Tuning an antibody against a bacterial glutathione S-transferase

A tryptophan on a strand of this bacterial glutathione S-transferase offers an antibody both a broad aromatic ring to lean on and a backbone open to hydrogen bonding. Around it lie another tryptophan, a tyrosine, and loops rich in proline, glycine and acidic residues.

The target sequence: MLLRIASRDEWARDREAGAIPLDPDGFVHCSDPGTVHLPANRVFPGRHDLVLLVIDPEGLPVLWEPGDGDETGPWFPHVYGPVPADAVVAVQEFTPDTDGVFRPPPVL

The starting antibody Fv: VH: QVQLVQSGAEVKKPGASVKVSCKAFGYTFTSDGIHWVRQAPGQGLEWVGWIFPRLGTTKYAQKFQGRVTMTRDTSISTAYMELSRLRSDDTAVYYCARTIISLRYNYMLVWGQGTMVTVSS VL: DIQMTQSPSSVSASVGDRVTIACRASQDIRDRVNWYQQRPGKAPQLLIYAADTLESGVPSRFSGSGSGTDFTLTINSLQPEDFATYYCQQGHRLLTTFGGGTKLEIK

Predicted structure:
């Protein structure tokens, strides 16, 4: 399973449109449960309006690559196509701890 | 048997466009990507771009951005590469190749026979 | 882009010889190198993927090794049908690149 960080409003729009669109750099950024807190803290510090979209990757063009500009860092699953809304099999709340820091979510 | 069959050789003038087809047999066309690779006479292999037929998503080498368009028709299991504003250094054999993209790997399992495109004034 | 530097550009050898071809990546790509054989007038064919895994039907005289930035293709006991050009390719990124090729000529 892959995890995608989204705001509640962003997911509502993408679900109605039928797909999660590509990000500006040409793929959909996703994570695994052990690393999802890293982009959460880097890109969305302290946000309380986020959810984790749980994505079934079957039939999607997923390639695990290092993050752009960090060839020695963790690898992330890049989805090289829009993610159909019906590939999202669960939606989980994702909020920071009381210190404002996101931590790895419970593993399903 | 898995096979990719490409359209025949093309002779074009500078400034024209060419559209090469690549028809897939023996596997589910929408399950795997297609790389396009070219080879100028006496030269090595050069990646042009990629398409994922199920979704129509493309990525192009920067050198070809703005001049290449990759499309497909899933009803006839056929991928296309169109290259516009041709110039003499676009003369090459153009290959399509079935891509295996699994979690960690990206390689070209099955190649088409190639399509010679000659651009001459 | 990840640059793949292949050496030598050509090699002459006799039937029965052992031949080694090198490929160097401009950055660490772990085991994400693939090798192709292209016989004169033919499309390339996959020989090896993931640095060291032989594709189905490839003779066991072919082997690959390496990790990180330095990779080799080895042909043990060279046969006449092995006269071809060999390419390495990085599959580390979707935006893939090839080495410049090594032409193997039979003495």
């Amino acid at each position: 399973m892959l995890l995608r960080i989204a705001s509640r409003d962003e997911w509502a729009r993408d679900r109605e449109a039928g797909a999660i669109p590509l990000d500006p750099d040409g793929f959909v950024h996703c994570s695994d449960p052990g690393t999802v807190h890293l982009p959460a803290n880097r890109v969305f510090p302290g946000r309380h309006d986020l959810v984790l979209l749980v994505i079934d990757p079957e039939g999607l063009p997923v390639l695990w690559e290092p993050g752009d500009g960090d060839e020695t860092g963790p690898w992330f699953p890049h989805v090289y196509g829009p993610v159909p809304a019906d590939a999202v099999v669960a939606v989980q709340e994702f909020t920071p701890d009381t210190d404002g820091v996101f931590r790895p979510p419970p593993v399903l | 048997q898995v096979q990719l069959v490409q359209s025949g050789a093309e002779v074009k003038k500078p400034g024209a466009s060419v559209k090469v087809s690549c028809k897939a047999f023996g596997y589910t066309f929408t399950s795997d990507g297609i790389h396009w690779v070219r080879q100028a006479p006496g030269q090595g292999l050069e990646w042009v771009g990629w398409i994922f037929p199920r979704l129509g998503t493309t990525k192009y080498a920067q050198k070809f951005q703005g001049r290449v368009t990759m499309t497909r028709d899933t009803s006839i299991s056929t991928a296309y590469m169109e290259l516009s504003r041709l110039r003499s250094d676009d003369t090459a054999v153009y290959y399509c190749a079935r891509t295996i993209i699994s979690l960690r790997y990206n390689y070209m399992l099955v190649w088409g026979q190639g399509t010679m495109v000659t651009v001459s004034s | 882009d990840i640059q793949m530097t292949q050496s030598p550009s050509s090699v002459s050898a006799s039937v029965g010889d052992r031949v080694t071809i090198a490929c160097r990546a401009s950055q660490d790509i772990r085991d994400r190198v693939n090798w192709y054989q292209q016989r004169p007038g033919k499309a390339p064919q996959l020989l090896i993927y993931a640095a060291d895994t032989l594709e189905s039907g490839v003779p066991s005289r072919f082997s690959g090794s390496g990790s990180g930035t330095d990779f080799t293709l080895t042909i043990n006991s060279l046969q006449p049908e092995d006269f071809a050009t060999y390419y390495c390719q990085q599959g580390h990124r979707l935006l893939t690149t090839f080495g410049g090729g090594t032409k193997l000529e039979i003495k």

All structures and outcomes here are model predictions, not experimental measurements. Antibody residues are marked HC for heavy chain or LC for light chain and numbered sequentially along each; unmarked residues belong to the target. Each mutant is compared with its parent, the best design so far.

At the start, the second HC binding loop covers target Pro61 and Tyr80, while the third pairs with the backbone of Trp64, our opening tryptophan. The LC loops gather around Glu65, Pro66, Glu71 and Trp75.

If HC R54K and HC L103G are made together, would you expect a stronger or weaker binder? Prediction: stronger. HC Lys54 keeps the arginine's hydrogen bond to the backbone of target Gly59. HC Gly103 gives up the leucine's packing against Trp64 but preserves their backbone pairing. Meanwhile HC Arg104 settles against Trp75, and LC Arg32 loses its bond to Trp64. Glycine's flexibility may help the loop follow the target strand, though neither mutation is tested alone. Both carry forward.

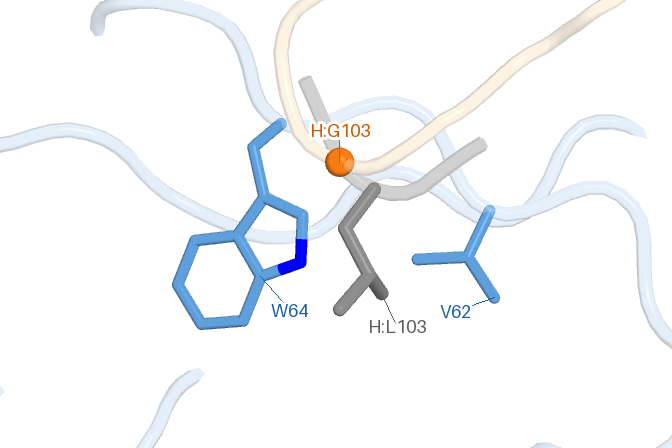
HC L103G beside target Val62 and Trp64, with the old side chain in gray, the new residue in orange and the target in blue. The close-ups each come from a single predicted structure, whose polar contacts are dashed; the description keeps to bonds found in a majority of the models.

True or false: LC R30D costs the antibody some of its predicted binding? Prediction: false; binding is retained. LC Arg30, in the first LC loop, rests against target Trp75, whereas aspartate finds no lasting contact. That packing appears dispensable, but removing it gains nothing, so the parent stays.

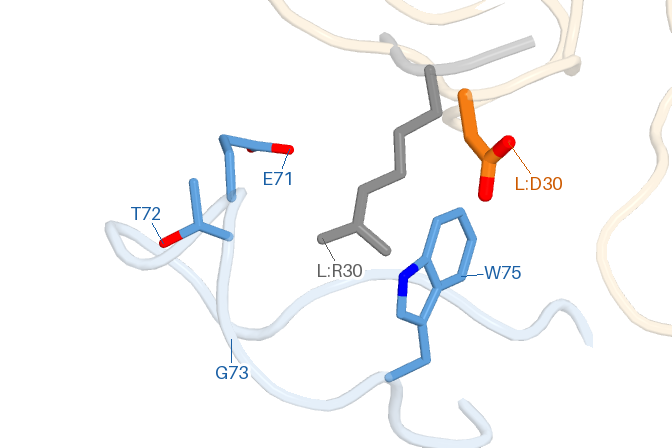
LC R30D with target Glu71, Gly73 and Trp75.

How do HC I101V and HC G103S change the modelled interaction? Prediction: they weaken it greatly. In the parent, HC Ile101 touches target Leu63 and HC Gly103 pairs with Trp64. The mutant cannot be placed reliably on the target, so its contacts offer no explanation. Valine shortens a hydrophobic side chain and serine restricts the backbone of the same loop; either could matter. Neither is kept.

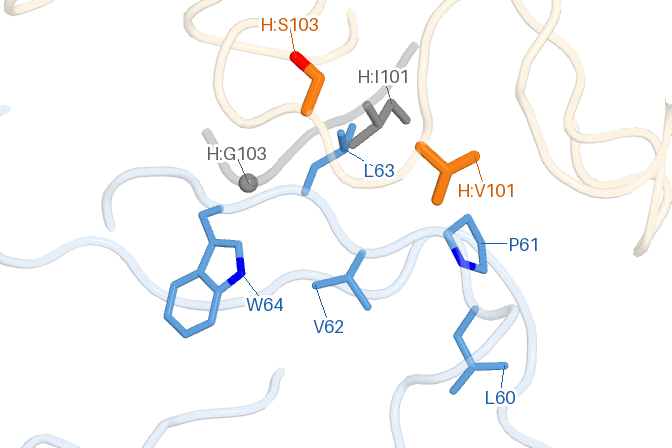
HC I101V and HC G103S along target Leu60 through Trp64.

With LC L94E, is the antibody expected to hold on more firmly? Prediction: no, far less firmly. LC Leu94, in the third LC loop, lies against target Tyr80 while its backbone bonds to Glu65. With glutamate, no convincing complex emerges. A likely reason is that it replaces hydrophobic packing with a negative charge beside the acidic Glu65. Leucine stays.

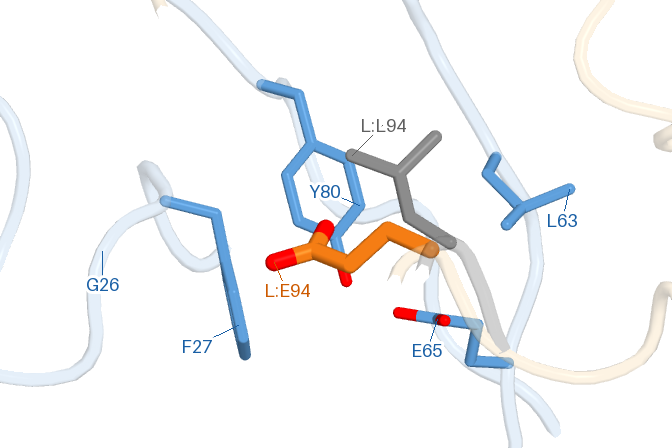
LC L94E laid onto the parent's pose, near target Leu63, Glu65 and Tyr80.

What happens to predicted affinity when LC R93Q and LC L94I are introduced? Prediction: affinity falls sharply. The parent's LC Arg93 lies along target Glu65, bonds to the Pro66 backbone and forms a salt bridge with Glu71. Glutamine removes that positive charge, and isoleucine reshapes the neighbor facing Tyr80. The mutant's placement is too uncertain to separate the effects, and both mutations are dropped.

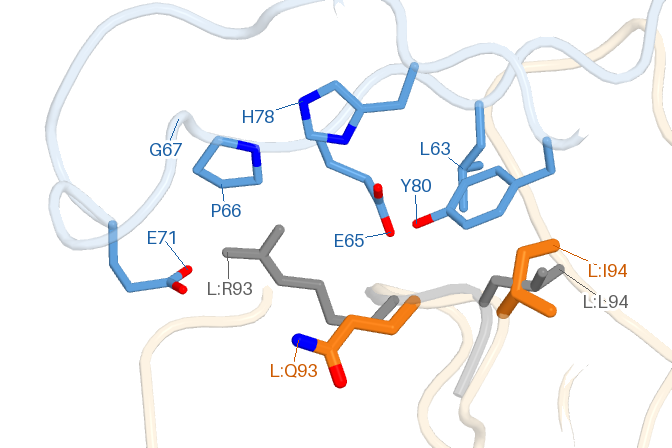
LC R93Q and LC L94I laid onto the parent's pose, near target Glu65, Pro66, Glu71 and Tyr80.

Is the mutant with HC T57Q and HC G103E predicted to bind less well than the parent? Prediction: yes, less well. HC Gln57 keeps threonine's contact with target Gly81 but loses Tyr80. HC Glu103 retains the backbone bond to Trp64 and adds packing there. Elsewhere, hydrogen bonds to Gly59, Pro66 and Glu71 disappear, and new links from LC Arg32 to Trp64 and LC Arg93 to Glu65 apparently fail to compensate. The parent stands.

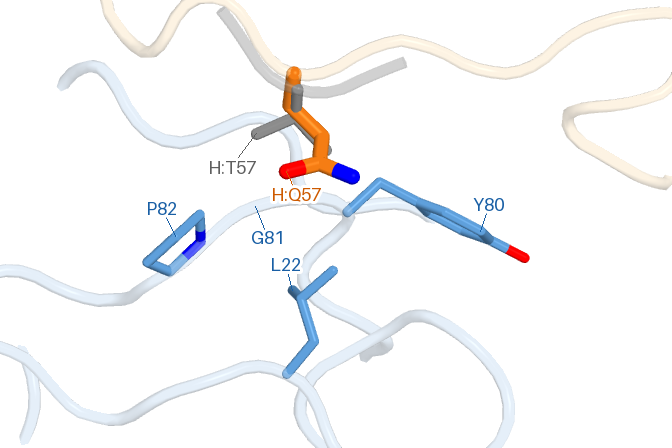
HC T57Q with target Tyr80, Gly81 and Pro82.

If HC F52P and HC L55F are made, would you expect a stronger or weaker binder? Prediction: much weaker. HC Phe52 and HC Leu55 both cover target Pro61 in the parent, with the leucine also reaching Gly81. The mutant has no dependable docked arrangement. Proline removes an aromatic face and could distort the second HC loop, but this pair alone cannot assign the blame. The parent is unchanged.

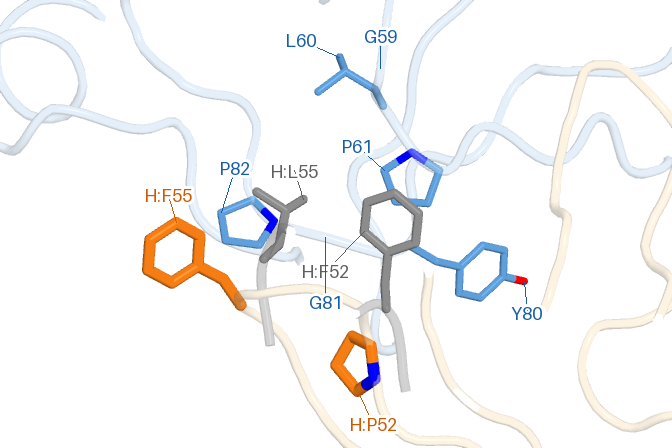
HC F52P and HC L55F around target Leu60, Pro61, Gly81 and Pro82.

True or false: LC H92A costs the antibody some predicted binding? Prediction: false; it gains a great deal. LC His92 touches target Pro66 and Trp75 and hydrogen bonds to Glu71, while alanine keeps only the Trp75 contact. LC Gln27 and LC Arg93 also lose their polar links to Glu71, and HC Arg104 leaves Trp75.

In exchange, HC Gly103 extends its backbone pairing to Val62, HC Lys59 bonds to the Asp25 backbone, and LC Arg93 presses against Pro66. The small side chain plausibly lets the whole antibody seat better. LC Ala92 joins the parent.

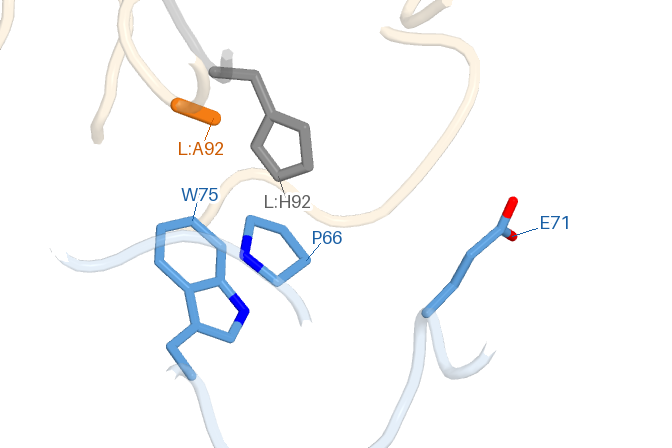
LC H92A with target Pro66, Glu71 and Trp75.

How does LC L94I alone change the modelled interaction? Prediction: it weakens it. Like leucine, isoleucine touches target Tyr80 and bonds through its backbone to Glu65, and HC Thr57 even gains a bond to the Tyr80 backbone. The contacts do not explain the loss, although branching nearer the backbone may fit less comfortably. The parent keeps leucine.

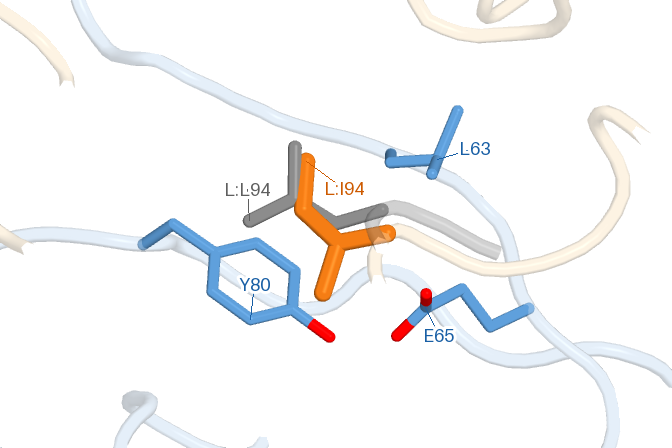
LC L94I with target Leu63, Glu65 and Tyr80.

With LC G91M and LC R93H, is the antibody expected to grip more firmly? Prediction: no, far less firmly. LC Gly91 grazes target Leu63, and methionine makes no stable contact despite its bulk. LC His93 still touches Pro66 but lacks the arginine's bond to that backbone, its packing against Glu65 and its salt bridge, which in this parent is with Asp68. HC Gly103 also loses its pairing with Val62 and Trp64, suggesting a disturbance across both chains. Neither mutation is kept.

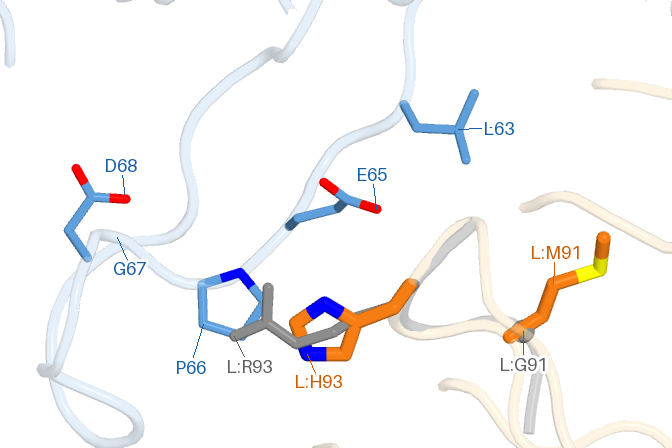
LC G91M and LC R93H with target Leu63, Glu65, Pro66 and Asp68.

What happens to predicted affinity with HC L55F and HC T99G? Prediction: affinity rises. Where HC Leu55 touches target Pro61 and Gly81, phenylalanine reaches Leu60 and Pro82, nonpolar partners suited to a broad ring. HC position 99 has no steady contact before or after, so any effect there is probably through the third loop's shape; nearby HC Ile101 slips off Leu63. Credit belongs to the pair, and both carry forward. The result also makes proline the likelier culprit in the earlier HC F52P and HC L55F mutant.

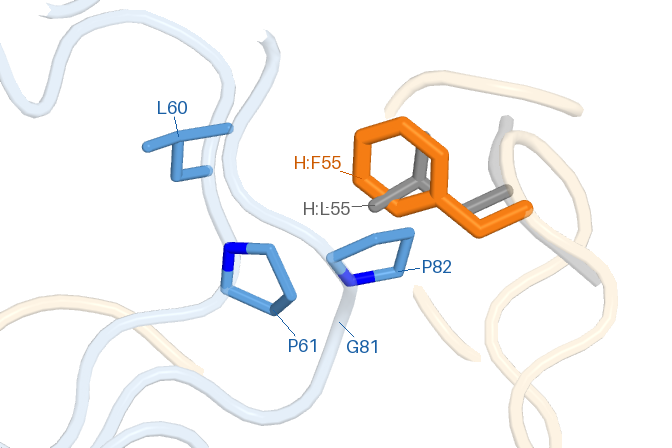
HC L55F with target Leu60, Pro61, Gly81 and Pro82.

Is the mutant with LC R30K and LC R32Q predicted to bind less well than the parent? Prediction: no, about as well. Both replacements lean on target Trp75 as the arginines do. LC Gln32 lacks the bond to the Trp64 backbone, while HC Arg104 gains packing against that residue. The first LC loop seems fairly tolerant, and the parent stays.

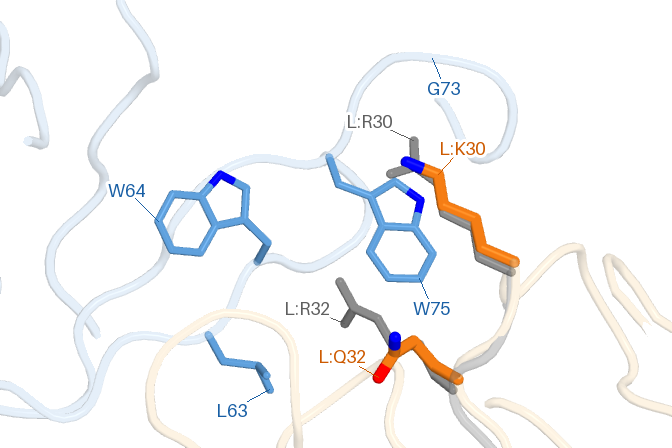
LC R30K and LC R32Q with target Trp64, Gly73 and Trp75.

How do HC F52V and LC A92R change the modelled interaction? Prediction: they weaken it greatly. LC Arg92 looks attractive locally, keeping target Trp75 while adding Pro66 packing and a hydrogen bond and salt bridge to Glu71. HC Val52 still touches Pro61, but around it HC Trp50 loses Pro61, HC Phe55 loses Leu60 and HC Thr57 loses Gly81. Either the missing ring or the added LC bulk could loosen that patch. Both are dropped.

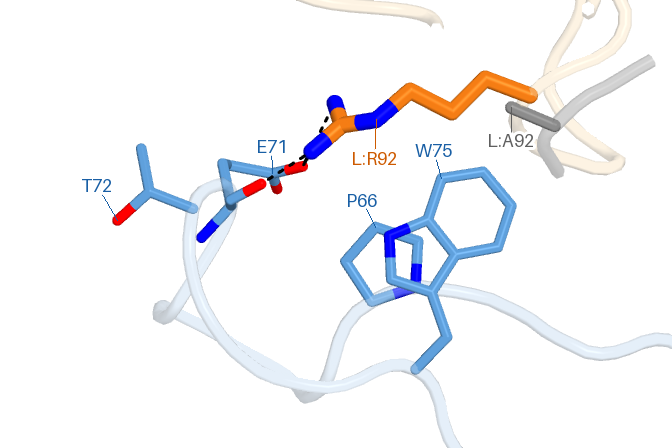
LC A92R with target Pro66, Glu71 and Trp75.

With HC N106M and LC A92Y, is the antibody expected to hold on more firmly? Prediction: no, far less firmly. HC Asn106, in the third HC loop, sits against target Leu63, which methionine only brushes. LC Tyr92 recreates the earlier histidine's contacts with Pro66 and Glu71, and HC Gly103 loses its bond to Val62. This fits the idea that bulk at LC position 92 hinders seating, though methionine may contribute. The parent stands.

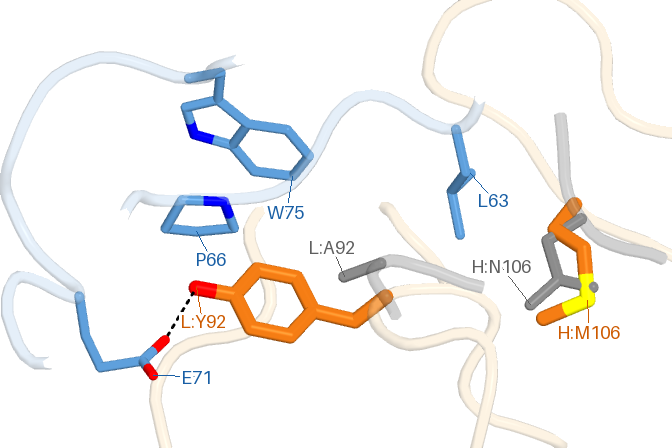
LC A92Y and HC N106M with target Leu63, Pro66, Glu71 and Trp75.

What happens to predicted affinity when HC R104F and LC R30W are introduced? Prediction: affinity falls. HC Arg104 only skims target Leu63, whereas phenylalanine lies against Trp64. LC Trp30 loses the arginine's contact with Trp75. HC Ile101 regains Leu63, but the HC Gly103 bond to Val62 disappears, which may outweigh the added packing. Neither mutation carries forward.

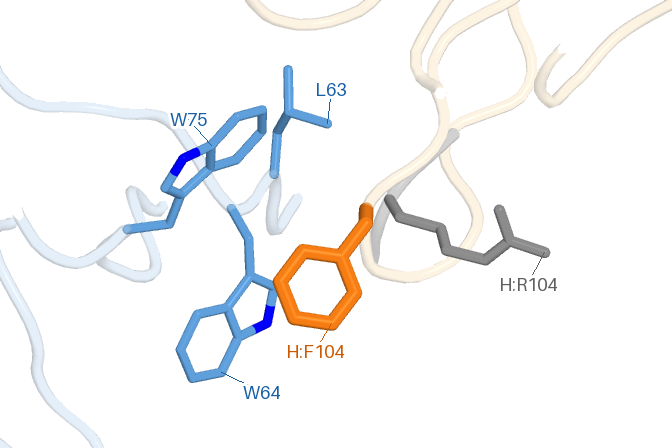
HC R104F with target Leu63, Trp64 and Trp75.

Is the mutant with HC I101F and LC L94I predicted to bind less well than the parent? Prediction: no, about as well. HC Ile101 makes only glancing contacts, while phenylalanine fits against target Pro61, Leu63 and Tyr80. LC Ile94 preserves leucine's contacts. Since LC L94I alone hurts an earlier parent, the new ring may be offsetting it, but HC I101F is not tested separately. The parent stays.

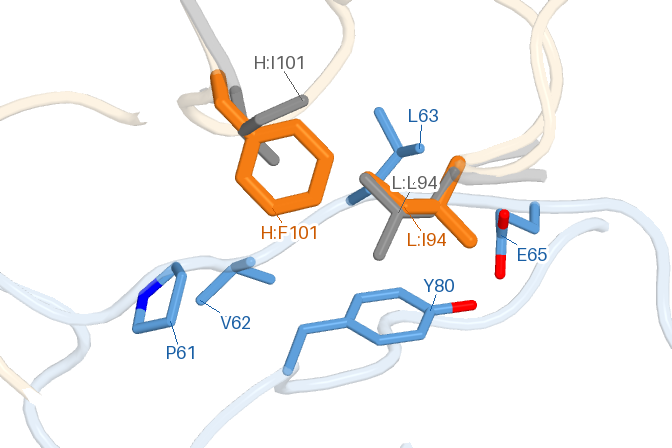
HC I101F and LC L94I with target Pro61, Leu63, Glu65 and Tyr80.

The best design overall combines HC R54K, HC L55F, HC T99G, HC L103G and LC H92A. It is predicted to bind far better than the start, with a confidently modelled interface.

Its sequence: VH: QVQLVQSGAEVKKPGASVKVSCKAFGYTFTSDGIHWVRQAPGQGLEWVGWIFPKFGTTKYAQKFQGRVTMTRDTSISTAYMELSRLRSDDTAVYYCARGIISGRYNYMLVWGQGTMVTVSS VL: DIQMTQSPSSVSASVGDRVTIACRASQDIRDRVNWYQQRPGKAPQLLIYAADTLESGVPSRFSGSGSGTDFTLTINSLQPEDFATYYCQQGARLLTTFGGGTKLEIK

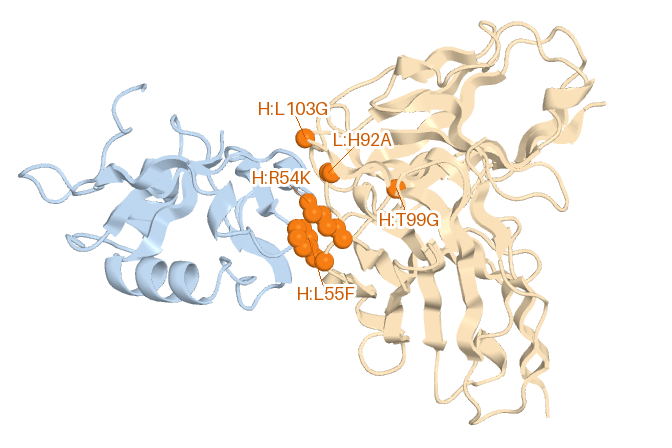
The whole final complex, with the target in pale blue, the antibody in pale orange and side chains that differ from the start as orange spheres.

What does this target want from a binder? The predictions favor backbone pairing with Val62 and Trp64, supplied by glycine at HC position 103, together with a small side chain at LC position 92 beside Trp75. They also favor aromatic cover over Leu60, Pro61, Tyr80 and Pro82 from HC Trp50, HC Phe52 and HC Phe55, supported by HC Thr57 at Tyr80 and HC Asn106 at Leu63. On the light chain, they prefer the long, positive LC Arg93 along Glu65 and Pro66 and the hydrophobic LC Leu94 against Tyr80, with more freedom at LC positions 30 and 32.

The predictions argue against acid or, less strongly, isoleucine at LC position 94, and against bulk at LC position 92. Paired mutations add cautions about replacing HC Phe52, LC Gly91 or LC Arg93. Above all, they discourage pursuing extra bonds to Glu71 at the expense of the strand pairing or the aromatic patch.